The binder covered a broad, helical face of a phasin domain-containing protein from a Gemmatimonadota bacterium, a surface rich in methionines and aromatic rings and dotted with charged side chains.

Target sequence: MMGQGGMGQTMDDAMMHHMGPAMRKVMLYTPQHLLARKDALGLTADQVTGLTRLRDAAKAAEESAENEAQAHMNEGEQAASAPKPDTSALKVHFQAAHNAMWKAHWAMIASAAQARAVLSDAQQVKMQTWADSMQTWMQQHRQMMKPGESH

The starting design, a 92-residue minibinder, laid two helices across this face: DSDDDDDDLDDILKFLVRLLAALKARVREIQEMLNELEKPAKGKKADGEDDDDAREEIAMLIDQLKAYLKIVQIHLRLFQKLIRALKKKRRN

Modelled complex:
Amino acid sequence: MMGQGGMGQTMDDAMMHHMGPAMRKVMLYTPQHLLARKDALGLTADQVTGLTRLRDAAKAAEESAENEAQAHMNEGEQAASAPKPDTSALKVHFQAAHNAMWKAHWAMIASAAQARAVLSDAQQVKMQTWADSMQTWMQQHRQMMKPGESH
Amino acid sequence: DSDDDDDDLDDILKFLVRLLAALKARVREIQEMLNELEKPAKGKKADGEDDDDAREEIAMLIDQLKAYLKIVQIHLRLFQKLIRALKKKRRN
């Protein structure tokens, strides 16, 4: 009597439900964001070169993962739509498409972690100060808009 | 040993329904944040210098949220198509 189905409800569910808050935190350090703040952070030429490399690598990994997911989803749709659905093929392609989309999500997260390591401690303090200010500003505006007043 | 394809399809559909709900909630959350960030100031006057800097930084956050939204929307769209196909199959 094992509660472990092949489709697993533990890791994927937890990741999906917690990904929004985690993604907001890592967006602070994406290579794209850090490059946009080049002058404010005082990025050196070496830091700009390294962050540009991380940005381009993350974009390529995201596009590759999205293409892989689409290819598997095309196969999964064929398996689901056949006169006699092939459930083994459906499981394989659905899981592969799902895993590929998580690779795209993780490519952004990994690039932010790597980009954070490019910054000096002083530069990271500047980013954290900015993040704290933005979080406070957004929470204040959200409270002013209260749920009953949202459109 | 019971190898029941109907049970496998039910498990797949249950997982997909939860995944779709989570993705839709994520899209809605990001869109709400974008709507708040893109609204013009409501009857409040921006100061000068410090609020101009905040508006520029808000514009950068908007661009990042739109990039992330695109990934979430692709994920959502792919699985909406699959769920529709599976629901047609269960209808007969």
């Amino acid at each position: 009597m094992m509660g472990q189905g092949g489709m697993g409800q533990t890791m994927d569910d937890a990741m999906m439900h917690h990904m929004g808050p985690a993604m907001r935190k890592v967006m602070l350090y994406t290579p794209q964001h850090l490059l946009a703040r080049k002058d404010a952070l005082g990025l050196t030429a070496d830091q700009v070169t390294g962050l540009t490399r991380l940005r381009d690598a993350a974009k390529a990994a995201e596009e590759s993962a999205e293409n892989e997911a689409q290819a598997h989803m095309n196969e999964g749709e064929q398996a689901a739509s056949a006169p006699k659905p092939d459930t083994s093929a459906l499981k394989v392609h659905f899981q592969a498409a799902h895993n590929a989309m998580w690779k795209a999500h993780w490519a952004m997260i990994a690039s932010a972690a790597q980009a954070r390591a490019v910054l000096s401690d002083a530069q990271q303090v500047k980013m954290q100060t900015w993040a704290d200010s933005m979080q406070t500003w957004m929470q204040q505006h959200r409270q002013m808009m209260k749920p009953g007043e949202s459109h | 040993d019971s190898d029941d394809d109907d049970d496998d399809l039910d498990d797949i559909l249950k997982f997909l329904v939860r995944l779709l709900a989570a993705l839709k909630a994520r899209v809605r959350e990001i869109q709400e944040m974008l709507n708040e960030l893109e609204k013009p100031a409501k009857g409040k006057k921006a100061d000068g210098e410090d609020d101009d800097d905040a508006r520029e930084e808000i514009a950068m956050l908007i661009d990042q949220l739109k990039a992330y939204l695109k990934i979430v929307q692709i994920h959502l769209r792919l699985f909406q198509k699959l769920i529709r196909a599976l629901k047609k199959k269960r209808r007969n």

All structures and binding effects described here were computed, and none should be taken as a laboratory finding. Each mutant was built from the current lead, initially the starting design, and compared with it. Mutations always refer to the binder.

The first mutant combined K39S and Q64I. In the binder's first helix, K39 had rested on target M145, while Q64 in the second had hydrogen-bonded to target T30 and touched H33. The predicted binding call was no change, and the starting design stayed. S39 had no steady partner, whereas I64 met target M27, L28 and H33, so new nonpolar contact may have offset what was lost.

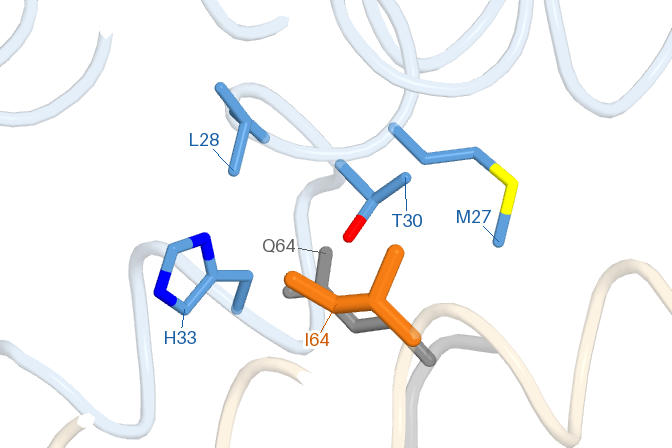
Q64I with target M27, L28, T30 and H33, showing the old side chain in gray, the new one in orange and target residues in blue. The close-ups each come from a single predicted structure, whose polar contacts are dashed; the text follows the consensus of the predictions, so the two can differ.

I58Y and M60W enlarged second-helix residues that had touched target M134 (from I58) and H33 and A36 (from M60). Against the current lead, this mutant tied on predicted affinity and was set aside. Y58 reached target W130, M134 and W137 and hydrogen-bonded to the M134 backbone, but W60 kept only H33. A gain at one site may have cancelled a loss at the other.

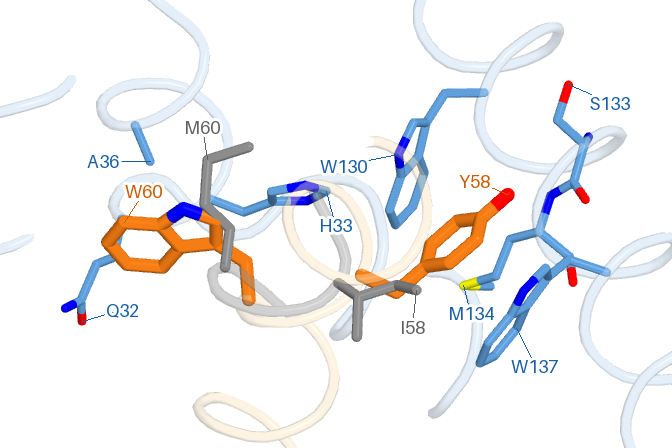
I58Y and M60W among target H33, A36, W130, M134 and W137.

E29D shortened a first-helix residue with no steady target contact, and I71Q replaced a second-helix isoleucine lying against target E62, A104 and H105. Modelling the pair suggested poorer binding, and it was dropped. No reliable pose emerged, so the idea that a polar amide suited position 71 badly remained a guess.

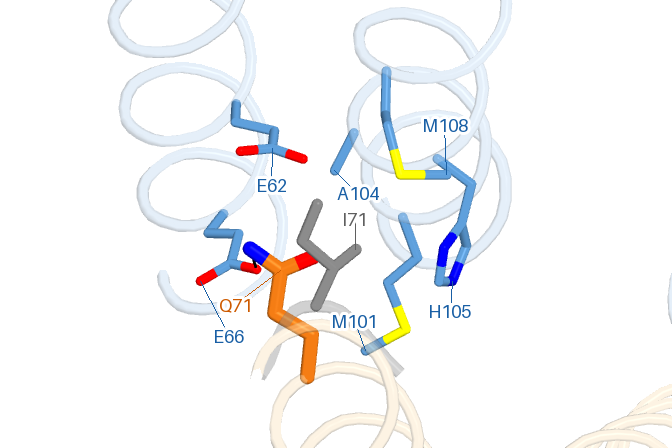
I71Q near target E62, A104 and H105.

P40Y changed a proline at the end of the first helix that had no lasting hold on the target. Introducing it was predicted to raise binding, and it became the current lead. Y40 lay against target M134, W137 and M138, and binder D47 gained a hydrogen bond to W137. Aromatic rings pair well with methionine and tryptophan, so the tyrosine probably made use of available nonpolar surface.

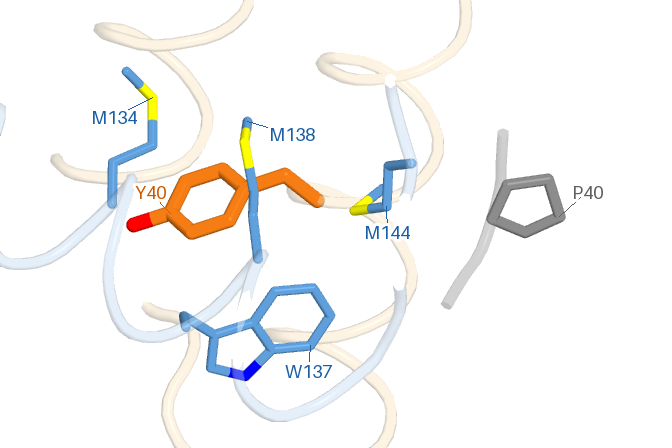
P40Y with target M134, W137 and M138, the old binder overlaid on the new pose.

D8Y replaced an aspartate early in the first helix that touched target T87 and formed a salt bridge with K91. It pushed predicted binding downward and was discarded. Y8 touched target M7 and K91, but those contacts apparently could not repay the lost charge pairing.

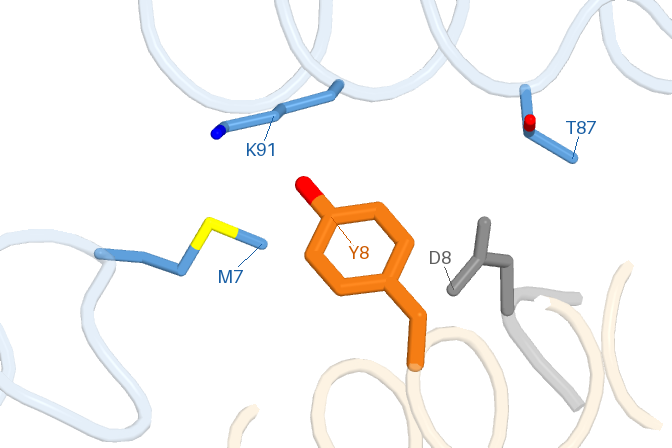
D8Y beside target M7, T87 and K91.

L16R and M33L altered first-helix residues that had leaned on target F94 and M23, respectively. The computed binding call was a large loss, and the current lead stood. The complex could not be modelled with confidence. A long, charged arginine beside the phenylalanine may have been costly, though M33L could also have contributed.

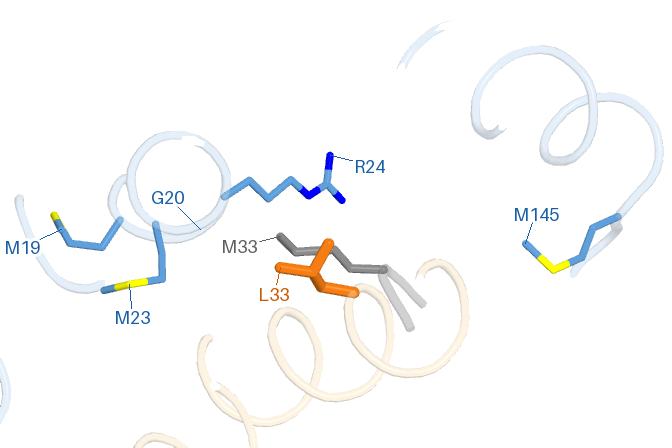
M33L near target M19, G20, M23 and R24.

L16G and Q64G removed side chains altogether: L16 had touched target F94, and Q64 had contacted Q32 and hydrogen-bonded to T30. Against the current lead, the mutant won on predicted affinity and took its place. G16 only grazed target F94, and G64 grazed M27 and M108, while binder D5 gained a salt bridge to target K84. Less bulk may have let the helices settle differently, but the contacts did not clearly explain the gain.

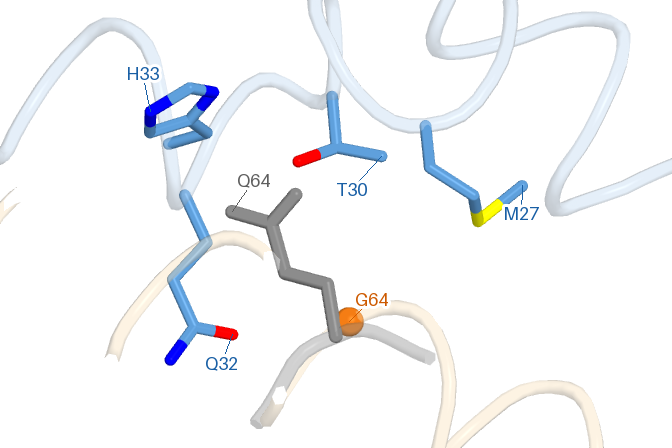
Q64G with target M27, T30, Q32 and H33.

L9K, I71L and L86K came together. L9 had touched target T87, I71 had met E62, A104 and H105, and L86 had lain on L90. Modelling suggested far poorer binding, so none was kept. K9 lost its contact, K86 remained against target L90, and L71 traded E62 for E66 and M101. Binder I12 and F79 also lost contact with target F94 and M73, respectively. Charges at formerly nonpolar sites were plausible culprits, as was the altered branching at 71.

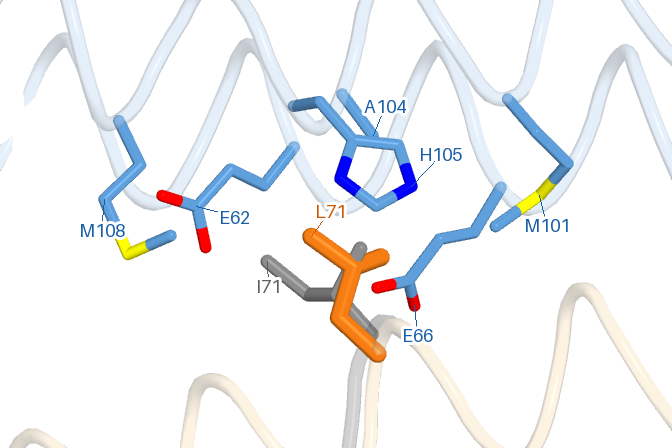
I71L among target E62, E66, M101, A104 and H105.

A67L and F79N changed the second helix, where A67 had brushed target M108 and F79 had nestled among M73, F94, A97 and H98. Introducing them was expected to lower binding, and they were dropped. L67 reached target M108, but N79 retained only H98. A small polar amide probably could not replace the ring in this largely hydrophobic patch.

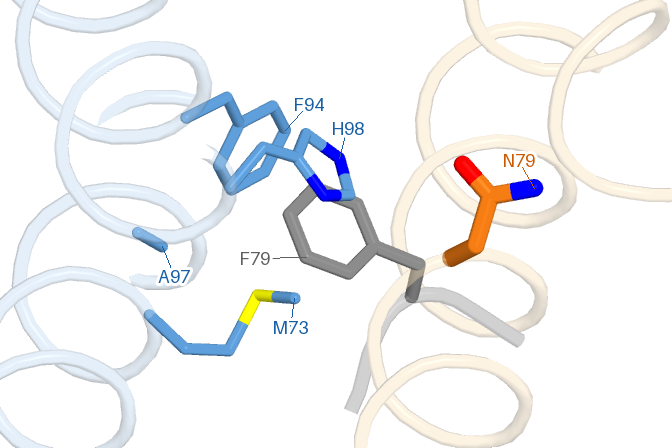
F79N with target M73, F94, A97 and H98.

I71M, on its own, replaced the isoleucine against target E62, A104 and H105. It moved predicted binding essentially nowhere and was not adopted. M71 kept the same partners, suggesting that a flexible nonpolar chain could stand in for isoleucine.

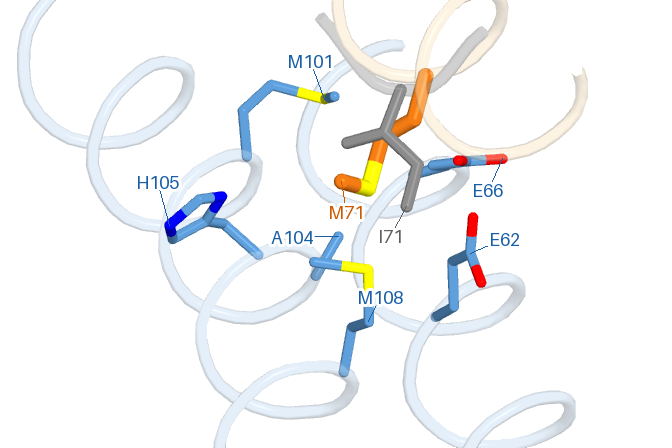
I71M beside target E62, A104 and H105.

The next mutant carried D5Q, Y68R and V72R. D5 had paired with target K84, Y68 had touched M23 and M108 and hydrogen-bonded to H105, and V72 had also rested on H105. The predicted binding call was a loss, leaving the current lead in place. The pose shifted: Q5 hydrogen-bonded to the backbone of target P85, and R68 and R72 formed salt bridges with E62 and E66, respectively. These bonds apparently did not make up for the disruption around target H105, which binder I71 also left.

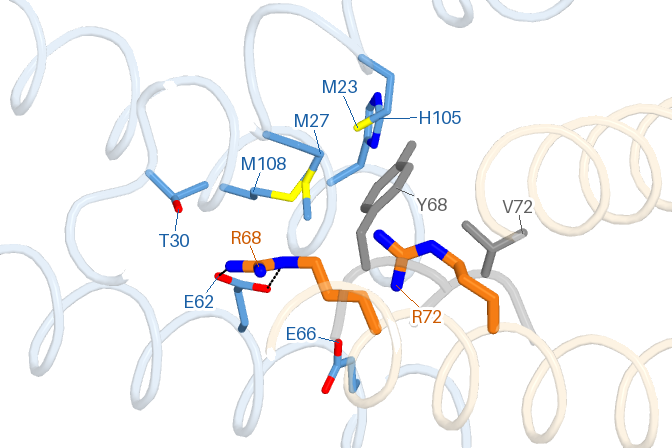
Y68R and V72R with target M23, M27, E62, E66, H105 and M108.

E56D, L78F and L86F all lay in the second helix. E56 had no steady partner, L78 touched target M73 and M101, and L86 touched L90. Against the current lead, the mutant lost on predicted affinity and was discarded. D56 stayed free and F86 kept target L90, but F78 lost M101 and neighboring binder F79 lost M73. The ring at 78 may have been too bulky for its space.

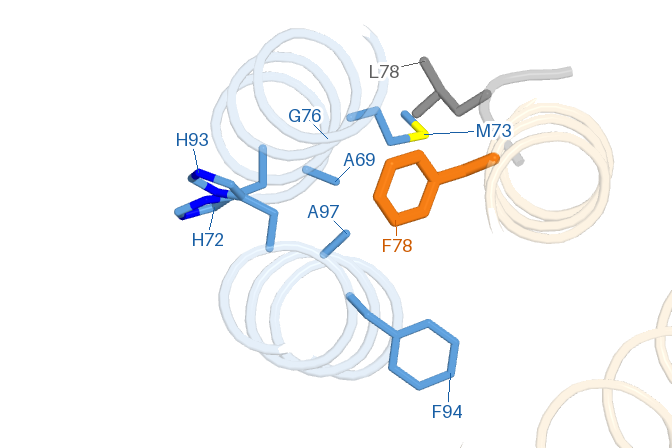
L78F near target A69, M73, F94 and A97.

H75M replaced a second-helix histidine that touched target M101 and hydrogen-bonded to H98 and H105. Modelling suggested much poorer binding, and the histidine stayed. M75 still touched target M101 but made neither hydrogen bond, and binder Y68 lost its own bond to H105. Binder I74 and L78 also came away from M101. This lone mutation implied that the histidine's polar ring helped hold the surrounding interface in register.

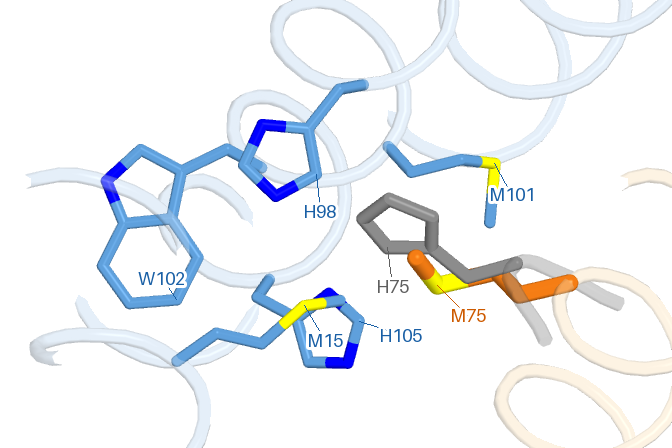
H75M with target H98, M101, W102 and H105.

L9V and V72W changed residues touching target T87 and H105, respectively. Introducing them was predicted to leave binding about the same, so the current lead was retained. V9 only skimmed target T87, while W72 spread across M16, W102 and H105. The extra aromatic contact may have been balanced by losses, including the salt bridge between binder E36 and target R24.

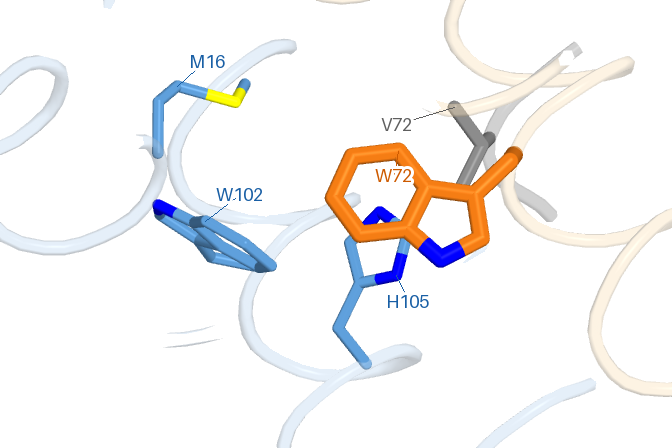
V72W beside target M16, W102 and H105.

E57N altered a second-helix glutamate that formed a salt bridge with target R37 and a hydrogen bond with W130. It pushed predicted binding upward and became the current lead. N57 hydrogen-bonded to target H33 and R37 and lay against W130, while binder D53 took up a salt bridge with R37. The shorter, neutral amide seemed to add polar contact while leaving the arginine accessible to another acid.

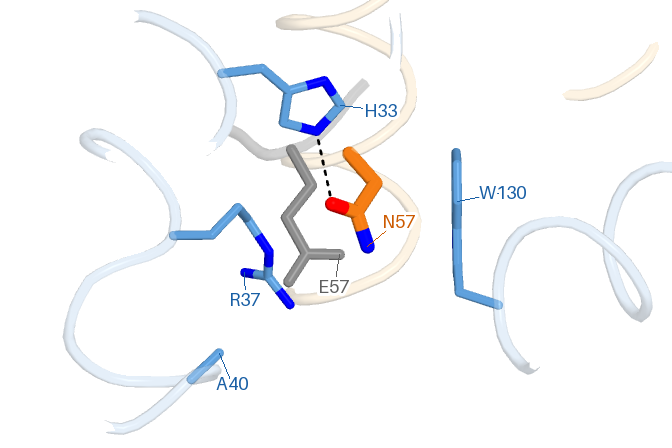
E57N with target H33, R37 and W130.

E36F, K44M and A67L followed. E36 had formed salt bridges with target R24 and R142 and touched M138, K44 had lain on W137, and A67 had brushed M108. The computed binding call was a large loss, and the mutant was dropped. None of the new side chains held a steady target contact, and binder D53 and N57 lost their bonds to target R37. Removing the acid between the arginines was a likely cause, though it was not tested alone.

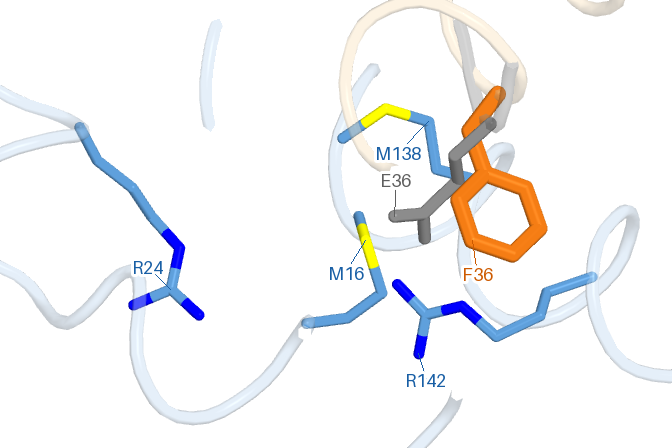
E36F near target R24, M138 and R142.

A22G, R26L and M60L spanned both helices. A22 had no steady contact, R26 hydrogen-bonded to the backbone of target M16, and M60 touched Q32, H33 and A36. Against the current lead, this mutant won on predicted affinity and replaced it. G22 grazed target M16, L26 rested on M19, and L60 met H33, A36 and R37. Leucine plausibly suited the methionine surface and the nonpolar stem of the arginine, but no single mutation could be credited.

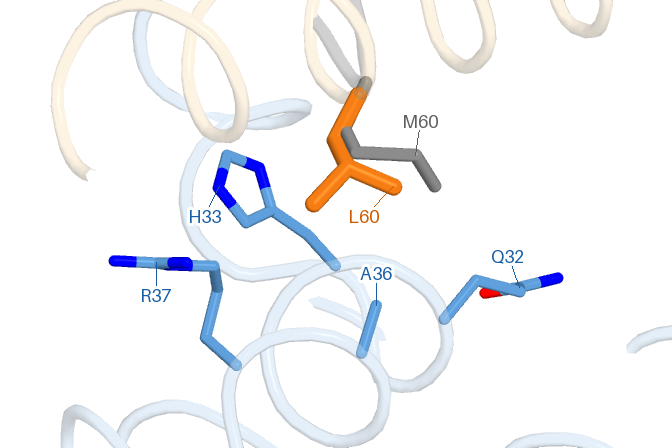
M60L with target Q32, H33, A36 and R37.

That mutant was the best overall, carrying L16G, A22G, R26L, P40Y, E57N, M60L and Q64G. It had a confidently modelled interface and far better predicted binding than the starting design.

Final sequence: DSDDDDDDLDDILKFGVRLLAGLKALVREIQEMLNELEKYAKGKKADGEDDDDARENIALLIDGLKAYLKIVQIHLRLFQKLIRALKKKRRN

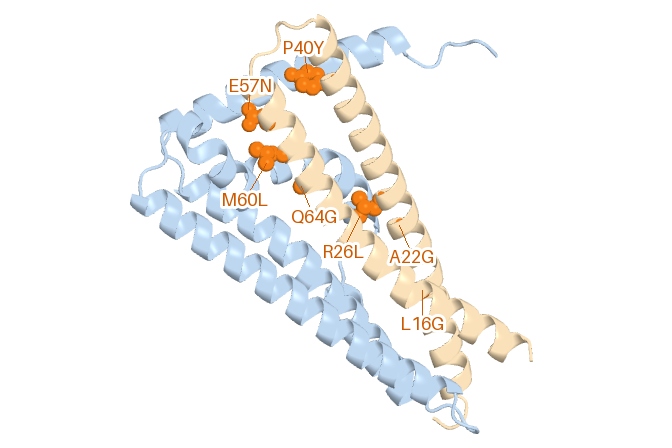
The final complex, with the target in pale blue, the binder in pale orange and side chains that differ from the start as orange spheres.

The predictions favored a largely nonpolar interface secured by well-placed polar groups. The clearest evidence came from single mutations, which supported histidine at binder position 75 between target H98 and H105, an acid at 8 facing K91, tyrosine at 40 on M134 and W137, and asparagine at 57 beside H33 and R37. Position 71 accepted either isoleucine or methionine.

Combined mutations pointed, less certainly, to keeping an acid at binder position 36 for target R24 and R142, aromatic rings at 68 and 79, and leucine at 78. They also favored leucines at 26 and 60 and glycines at 16, 22 and 64. Changes to avoid included trading the hydrogen-bonding histidine or the paired acids for hydrophobic side chains, and probably placing charged or polar groups at nonpolar contacts such as 16, 71 and 79. Added bulk or new salt bridges alone did not guarantee better predicted binding.